# Mutating a nanobody against acylphosphatase

A leucine stands out among the charged and polar side chains of one helix of acylphosphatase, the target of this study. The binder, a 114-residue nanobody, covers this helix and a neighbouring strand.

Target sequence: MQTLSYRIIVTGRVQQVGFRFFTQQKAVELEITGSVQNLPNGDVMIIAYGAEKNMLQFINLLQKGPSRSLVTNIDLQEIPFEALKSFRIVRL

Starting nanobody: QVQLVESGGGLVQAGGSLRLSCAASGSIAGFHIIGWYRQAPGKQRELVAAITRLGVLDYADSVKGRFTLSRDNAKNTVYLQMNSLKPEDTAVYYCNVILGRSYWGQGTQVTVSS

Predicted structure:
């Protein structure tokens, strides 16, 4: 049962520190589907769908981030559910 | 903007109990996630207990059965009841509320002596 659907904005020193790769690896481990991308303002945006307990663990990992990062804030916005089969990095 | 203030920490002997409180300056009824975290000297901050908006609870394995997260919506307050305390529970404890933006308290020290 997929019960949580979020757009997540991560703020801090979060680009060029392996954050998107870290995010994809943790999402696959926790069966989170969606995407991650860098934003022009220096933030990282994540679209995430997954079971409640896995989503809680995923968000805890995002608040910590990879060792080279410094996460200073996280913002969650509930979004409509979408059935996806993978978690991908979006590059623009 | 919401401010969070933790209280209830202190010095306690092993086997004792403490109840931590986290008072919010505004409504937290719209929360997505509420949690308690702790950080011991020289260690990274770790999750202690958290609850989602839909009522899913998660406790760290090291505190399961001894700690209970609860909240009082009327008082905009989150609690952590800590029983059977061990020296390993010594840390600064932080309240976290995600309402959209994430808010953190300043932390309250818990020291458990043997």
């Amino acid at each position: 049962m997929q019960t949580l659907s979020y757009r997540i904005i991560v703020t801090g020193r979060v680009q060029q520190v392996g954050f998107r790769f870290f995010t994809q690896q943790k999402a696959v481990e926790l069966e989170i589907t969606g995407s991650v991308q860098n934003l022009p303002n220096g933030d990282v945006m994540i679209i995430a769908y997954g079971a409640e307990k896995n989503m809680l663990q995923f968000i805890n990992l995002l608040q910590k981030g990879p060792s080279r990062s410094l996460v200073t804030n996280i913002d969650l916005q509930e979004i409509p559910f979408e059935a996806l089969k993978s978690f991908r990095i979006v590059r623009l | 903007q919401v401010q969070l203030v933790e209280s209830g920490g202190g010095l306690v002997q092993a086997g004792g109990s403490l109840r931590l409180s986290c008072a919010a300056s505004g409504s937290i009824a719209g929360f997505h996630i509420i949690g308690w975290y702790r950080q011991a000297p020289g260690k990274q901050r770790e999750l202690v207990a958290a609850i989602t908006r839909l009522g899913v609870l998660d406790y760290a394995d090291s505190v399961k059965g001894r700690f209970t997260l609860s909240r009082d919506n009327a008082k905009n307050t989150v609690y952590l009841q800590m029983n059977s305390l061990k020296p390993e529970d010594t840390a600064v404890y932080y309240c976290n509320v995600i309402l959209g933006r994430s808010y953190w308290g300043q932390g309250t020290q818990v020291t458990v002596s043997s």

All structures and changes in binding described here are computed predictions, not measurements. Residues are numbered sequentially along each chain, without an antibody numbering scheme. The helix carries the leucine, target L56, while the strand includes target N73 to L76. Each step is compared with the baseline, the best design up to that point.

## A to W at position 50, D to Y at position 58

Binder A50 and D58, both in CDR2, rest against target L56. With these mutations, predicted affinity decreases sharply. No reliable pose emerges, perhaps because two aromatic rings cannot fit where small residues meet the helix.

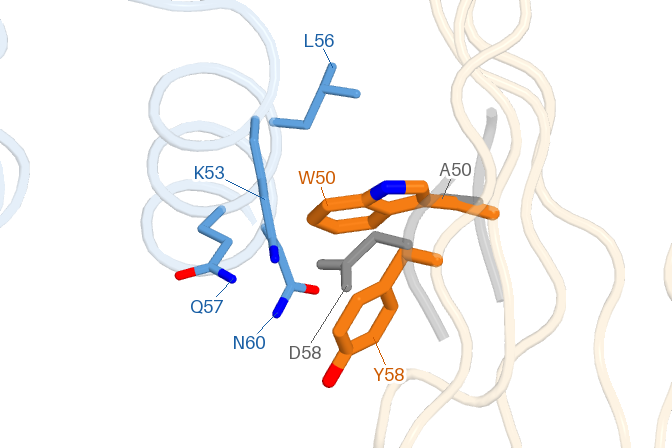
Binder mutations A to W at 50 and D to Y at 58, with old side chains in gray, new ones in orange, and target K53, L56, Q57 and N60 in blue. These views use one predicted model apiece and draw its polar contacts as dashes; some don't hold up in repeat predictions, and the text doesn't count them.

## T to F at position 52, G to P at position 100

Binder T52 touches target L56, and G100 in CDR3 shares a backbone hydrogen bond with target L76. Predicted binding is reduced, and the placement of the nanobody becomes uncertain. Either mutation could be responsible: phenylalanine adds bulk, while proline restricts the backbone and has no amide hydrogen to donate.

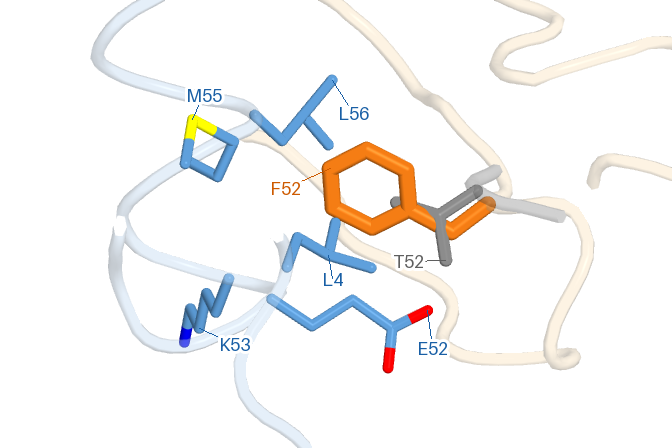
T to F at binder position 52, near target E52, K53 and L56.

## I to V at position 33, R to E at position 101

In CDR1, binder I33 contacts target L56 and I59. Binder R101 lies against target N73 and makes a backbone hydrogen bond to D75. Predicted affinity decreases. Valine no longer reaches I59, and glutamate keeps the hydrogen bond but leaves N73. Lost packing is a plausible cause, as is an added negative charge near target D75.

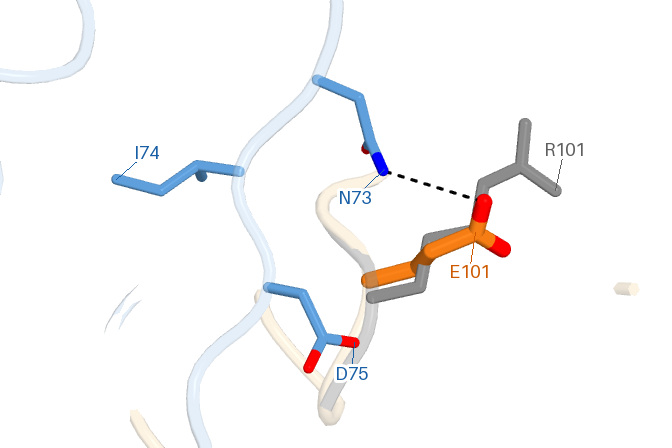
R to E at binder position 101, beside target N73, I74 and D75.

## R to K at position 101, S to R at position 102

Next to R101, binder S102 hydrogen-bonds to target Q63 and N73 and pairs its backbone with I74. Predicted binding is greatly reduced, with no dependable pose. Lysine preserves the charge at 101, so the likelier culprit is the long arginine in serine's small space.

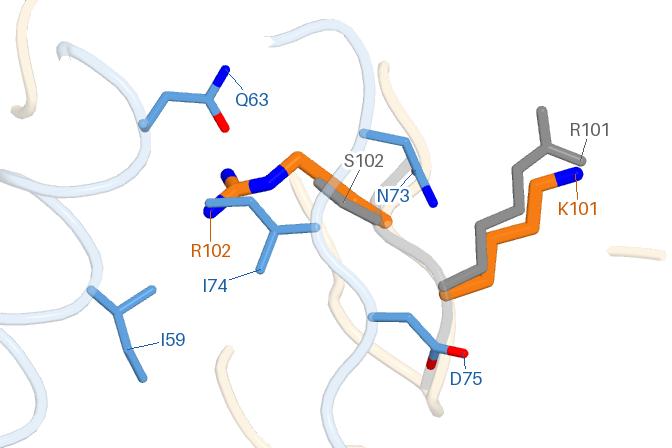
R to K at binder position 101 and S to R at 102, with target Q63, N73, I74 and D75.

## R to N at position 53

Binder R53 forms a salt bridge with target E78. This single mutation brings a large decrease in predicted affinity. The complex cannot be modelled with confidence, which suggests that the short, neutral asparagine removes an electrostatic anchor.

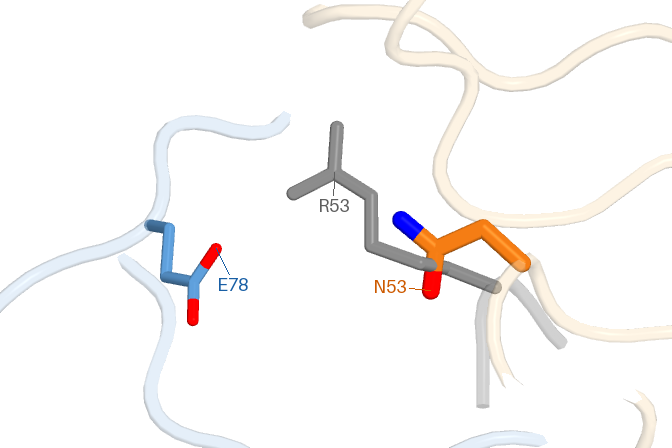
R to N at binder position 53, with the variant overlaid on the earlier pose near target E78.

## L to D at position 54

Binder L54 leans on target E52. Predicted binding is improved, and this variant becomes the baseline. The aspartate sits close to the like charge of target E52, while binder H32 gains contact with target E78 and binder S102 loses its bond to target Q63. These contacts do not readily explain the gain.

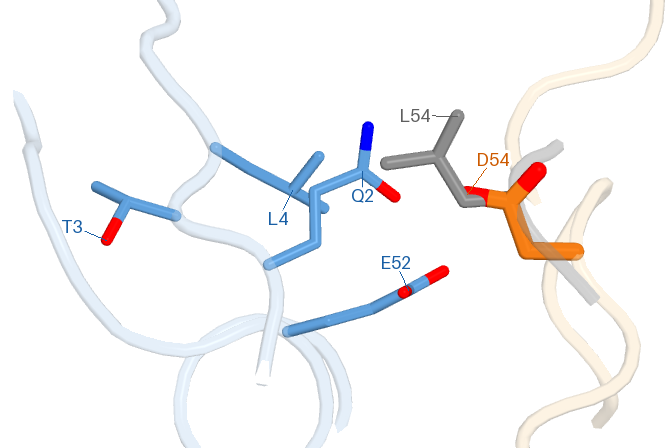
L to D at binder position 54, near target Q2, L4 and E52.

## H to I at position 32, S to T at position 102

Binder H32 hydrogen-bonds to target Y6 and touches L76 and E78, while binder S102 makes backbone bonds with target N73 and I74. Predicted affinity increases, so both mutations are carried forward.

The nanobody shifts on the target. Binder I32 meets target I59 and L76, and T102 retains the backbone pairing with I74, adds another bond to that backbone and rests on N73. Binder R53 now forms a salt bridge with target E52. An aliphatic residue may suit the nonpolar patch, and threonine favors strand geometry, but their contributions cannot be separated.

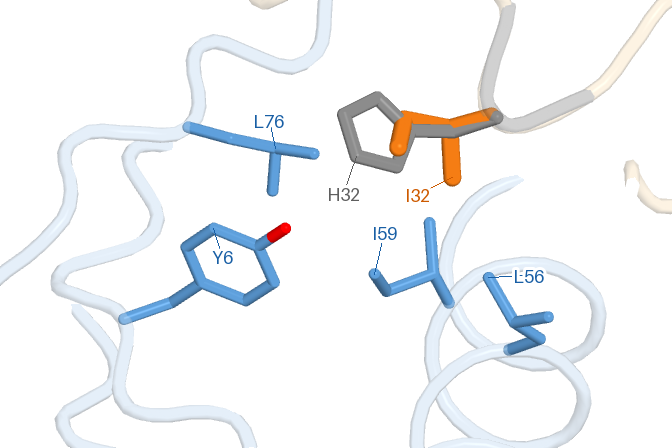
H to I at binder position 32, with the old binder overlaid on the new pose near target Y6, L56, I59 and L76.

## D to L at position 54, I to L at position 98

Binder D54 now touches target L56, and I98 in CDR3 contacts target Q63 and I74. Predicted binding is improved, and the pair enters the baseline. The restored L54 spans target E52, K53 and L56, while L98 lies on target I74 and L76. Both gain nonpolar neighbours, and the shifted pose may explain why leucine is acceptable at 54 after aspartate was preferred earlier.

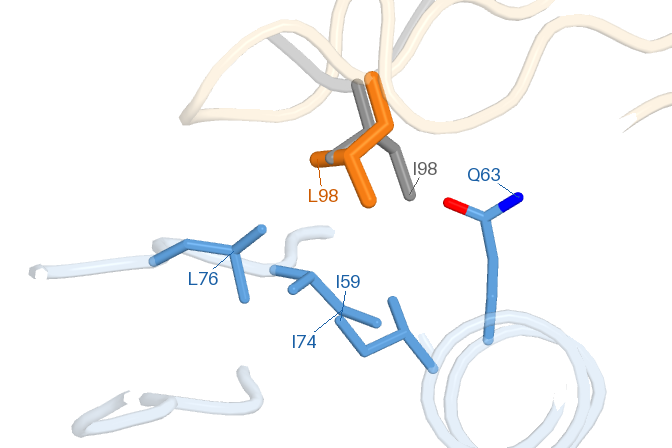
I to L at binder position 98, among target I59, Q63, I74 and L76.

## T to S at position 52, L to R at position 54

Binder T52 and L54 both cover target L56, with L54 also touching E52 and K53. Predicted affinity decreases steeply. The serine hydrogen-bonds to target E52 and the arginine to target Q2, but neither contacts L56. The new polar bonds apparently fail to repay the lost packing.

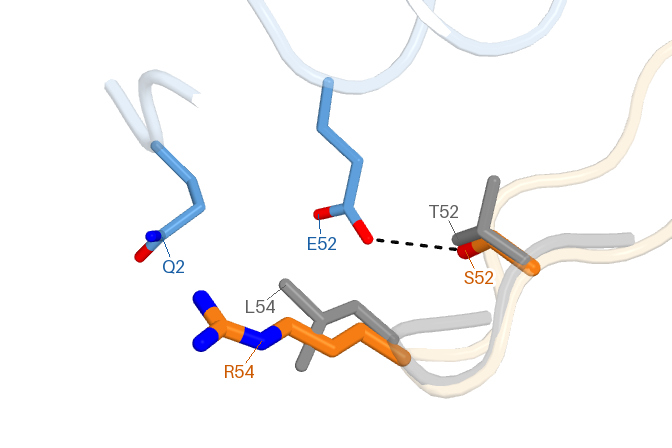
T to S at binder position 52 and L to R at 54, with the old binder overlaid on the new pose near target Q2 and E52.

## I to L at position 32, N to A at position 96

In the baseline, binder I32 touches target L76, and binder N96 hydrogen-bonds to target Q63. The result is a large reduction in predicted binding. The leucine turns to target L56, and the alanine has no consistent partner. Losing the bond to Q63 may be the main cost, although this step alone cannot show it.

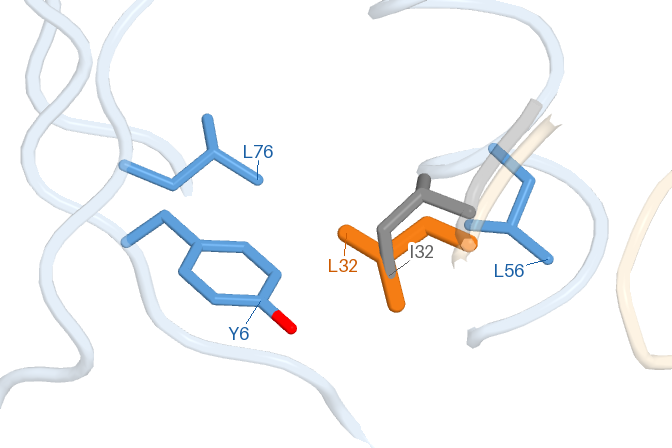
I to L at binder position 32, near target Y6, L56 and L76.

## I to L at position 32, G to S at position 100

Binder I32 and G100 both meet target L76, the glycine through a backbone hydrogen bond. Predicted affinity increases, and the baseline takes both mutations. L32 again contacts target L56, and S100 keeps the backbone bond, possibly with a less flexible loop. Since leucine at 32 is compatible with a gain, the previous loss more probably comes from removing binder N96.

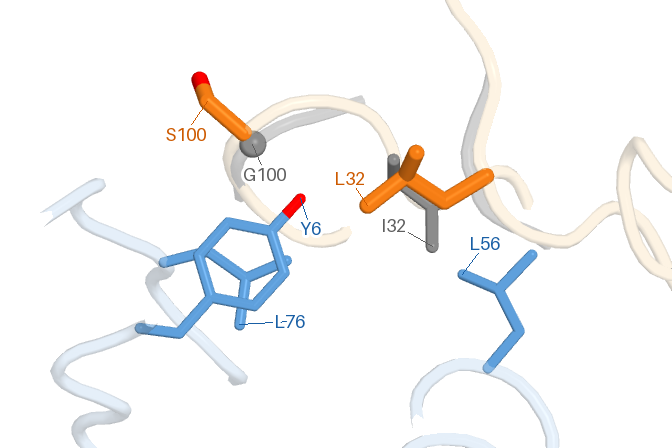
I to L at binder position 32 and G to S at 100, with target Y6, L56 and L76.

## T to I at position 52

Binder T52 sits against target L56. With isoleucine, predicted binding is reduced. The new side chain reaches target N60 as well, but binder L54 loses target L56, and binder V56 loses target K53 and Q57. The extra bulk seems to lift neighbouring CDR2 residues off the helix.

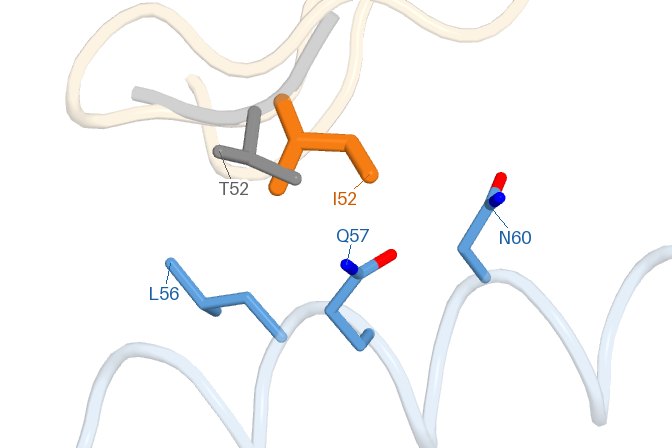
T to I at binder position 52, beside target L56, Q57 and N60.

## A to V at position 50, L to Y at position 54

Binder A50 only grazes target N60, whereas L54 contacts target E52, K53 and L56. Predicted affinity decreases markedly. The valine gains no contact, and the tyrosine hydrogen-bonds to target E52 but leaves K53. Either larger residue may disturb the seating of CDR2, though the contacts hardly account for so large a loss.

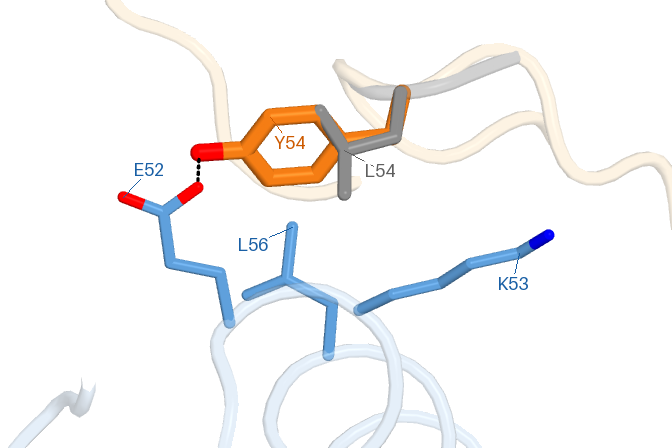
L to Y at binder position 54, near target E52, K53 and L56.

## R to Y at position 53, T to N at position 102

Binder R53 supplies the salt bridge to target E52, and T102 binds along target N73 and I74. Predicted binding is reduced. Tyrosine replaces the bridge with a hydrogen bond and touches target L56. Asparagine keeps the strand contacts and bonds to target Q63, which loses its bonds to binder Y37 and N96. Both the missing charge and this exchange of partners could contribute.

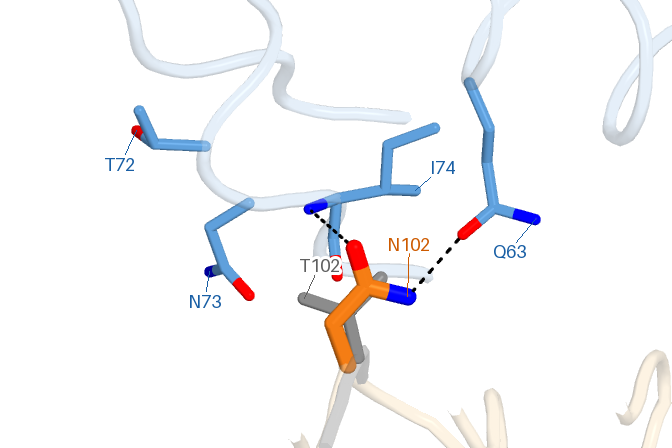
T to N at binder position 102, with target Q63, T72, N73 and I74.

## R to Q at position 101

Binder R101 now makes only glancing contact with target N73, I74 and D75. Predicted binding is essentially unchanged, and the baseline keeps arginine. Glutamine is equally peripheral, so the positive charge appears dispensable in this pose.

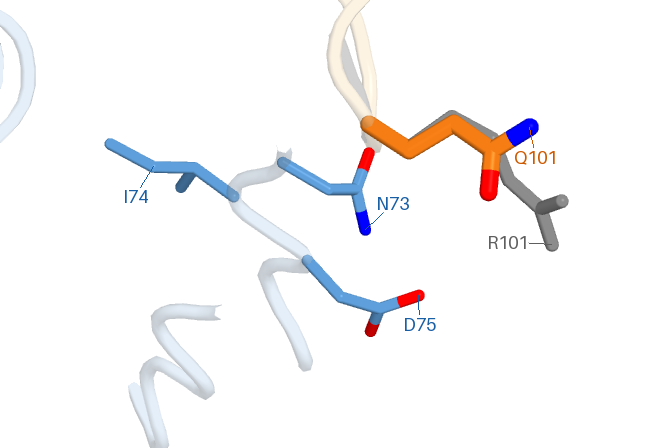
R to Q at binder position 101, beside target N73, I74 and D75.

## L to I at position 32, T to R at position 102

Binder L32 touches target L56, and T102 pairs its backbone with target I74. Predicted affinity decreases substantially. Isoleucine adds contacts with target I59 and L76, but arginine gives up the pairing and bonds to target Q63 and the V71 backbone, which lose their bonds to binder Y37 and R45, respectively. Isoleucine served in earlier baselines, so arginine is the likelier cause.

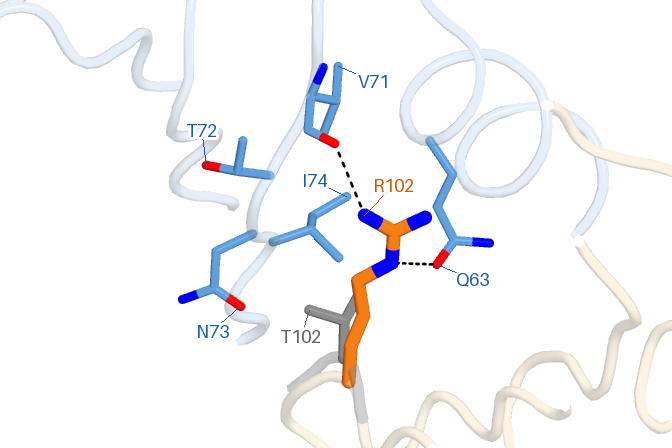
T to R at binder position 102, among target Q63, V71, N73 and I74.

## L to F at position 98, S to G at position 100

Binder L98 rests on target I74 and L76, and S100 shares a backbone bond with L76. Predicted binding is strongly reduced. Glycine keeps that bond and phenylalanine also reaches target I59, but the pose moves, separating binder I33 from target I59 and N60. The ring may be too large for this patch, and the glycine may also loosen the loop.

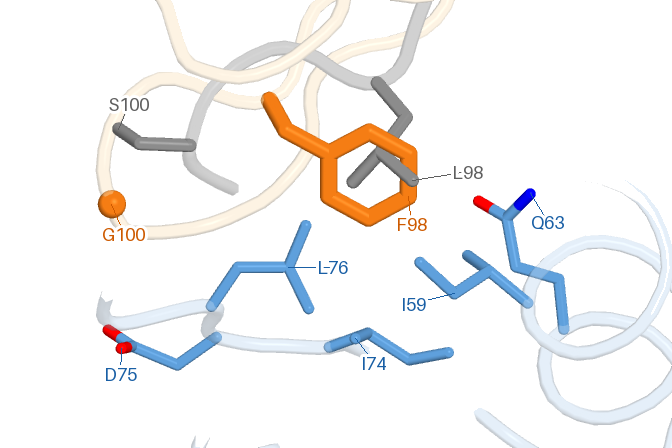
L to F at binder position 98 and S to G at 100, with target I59, I74 and L76.

## The resulting design

The best design is the baseline set by I to L at position 32 with G to S at position 100. It differs from the start by L32, L98, S100 and T102. Its predicted binding is greatly improved over the starting nanobody, and its interface is modelled with confidence.

Final nanobody: QVQLVESGGGLVQAGGSLRLSCAASGSIAGFLIIGWYRQAPGKQRELVAAITRLGVLDYADSVKGRFTLSRDNAKNTVYLQMNSLKPEDTAVYYCNVLLSRTYWGQGTQVTVSS

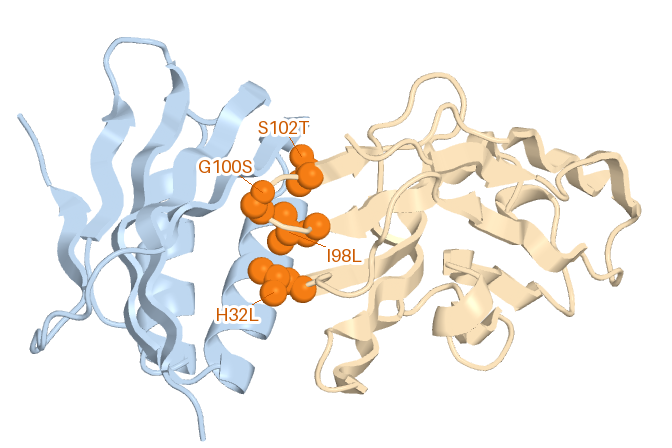
The whole final complex, with the target in pale blue, the binder in pale orange and side chains that differ from the start as orange spheres.

## What the target asks of a binder

The predictions favor medium-sized aliphatic side chains over target L56, I59, I74 and L76, supplied by binder L32, I33, L54 and L98, with a compact threonine at 52. Along the target strand, they favor backbone pairing with I74 and L76 through small residues, here binder T102 and S100.

Around this core, they favor arginine at binder position 53, facing target E52, and hydrogen-bonding side chains at binder Y37 and N96, facing target Q63. Binder D58 adds polar links to target N60 and K64. Position 101 accepts either arginine or glutamine.

The predictions argue against enlarging binder positions 50 and 52, placing aromatics at 54 or 98, introducing proline at 100 or putting arginine at 102, although most of these were tried only in pairs. Added contacts are generally unfavorable in these models when they displace existing packing or hydrogen bonds.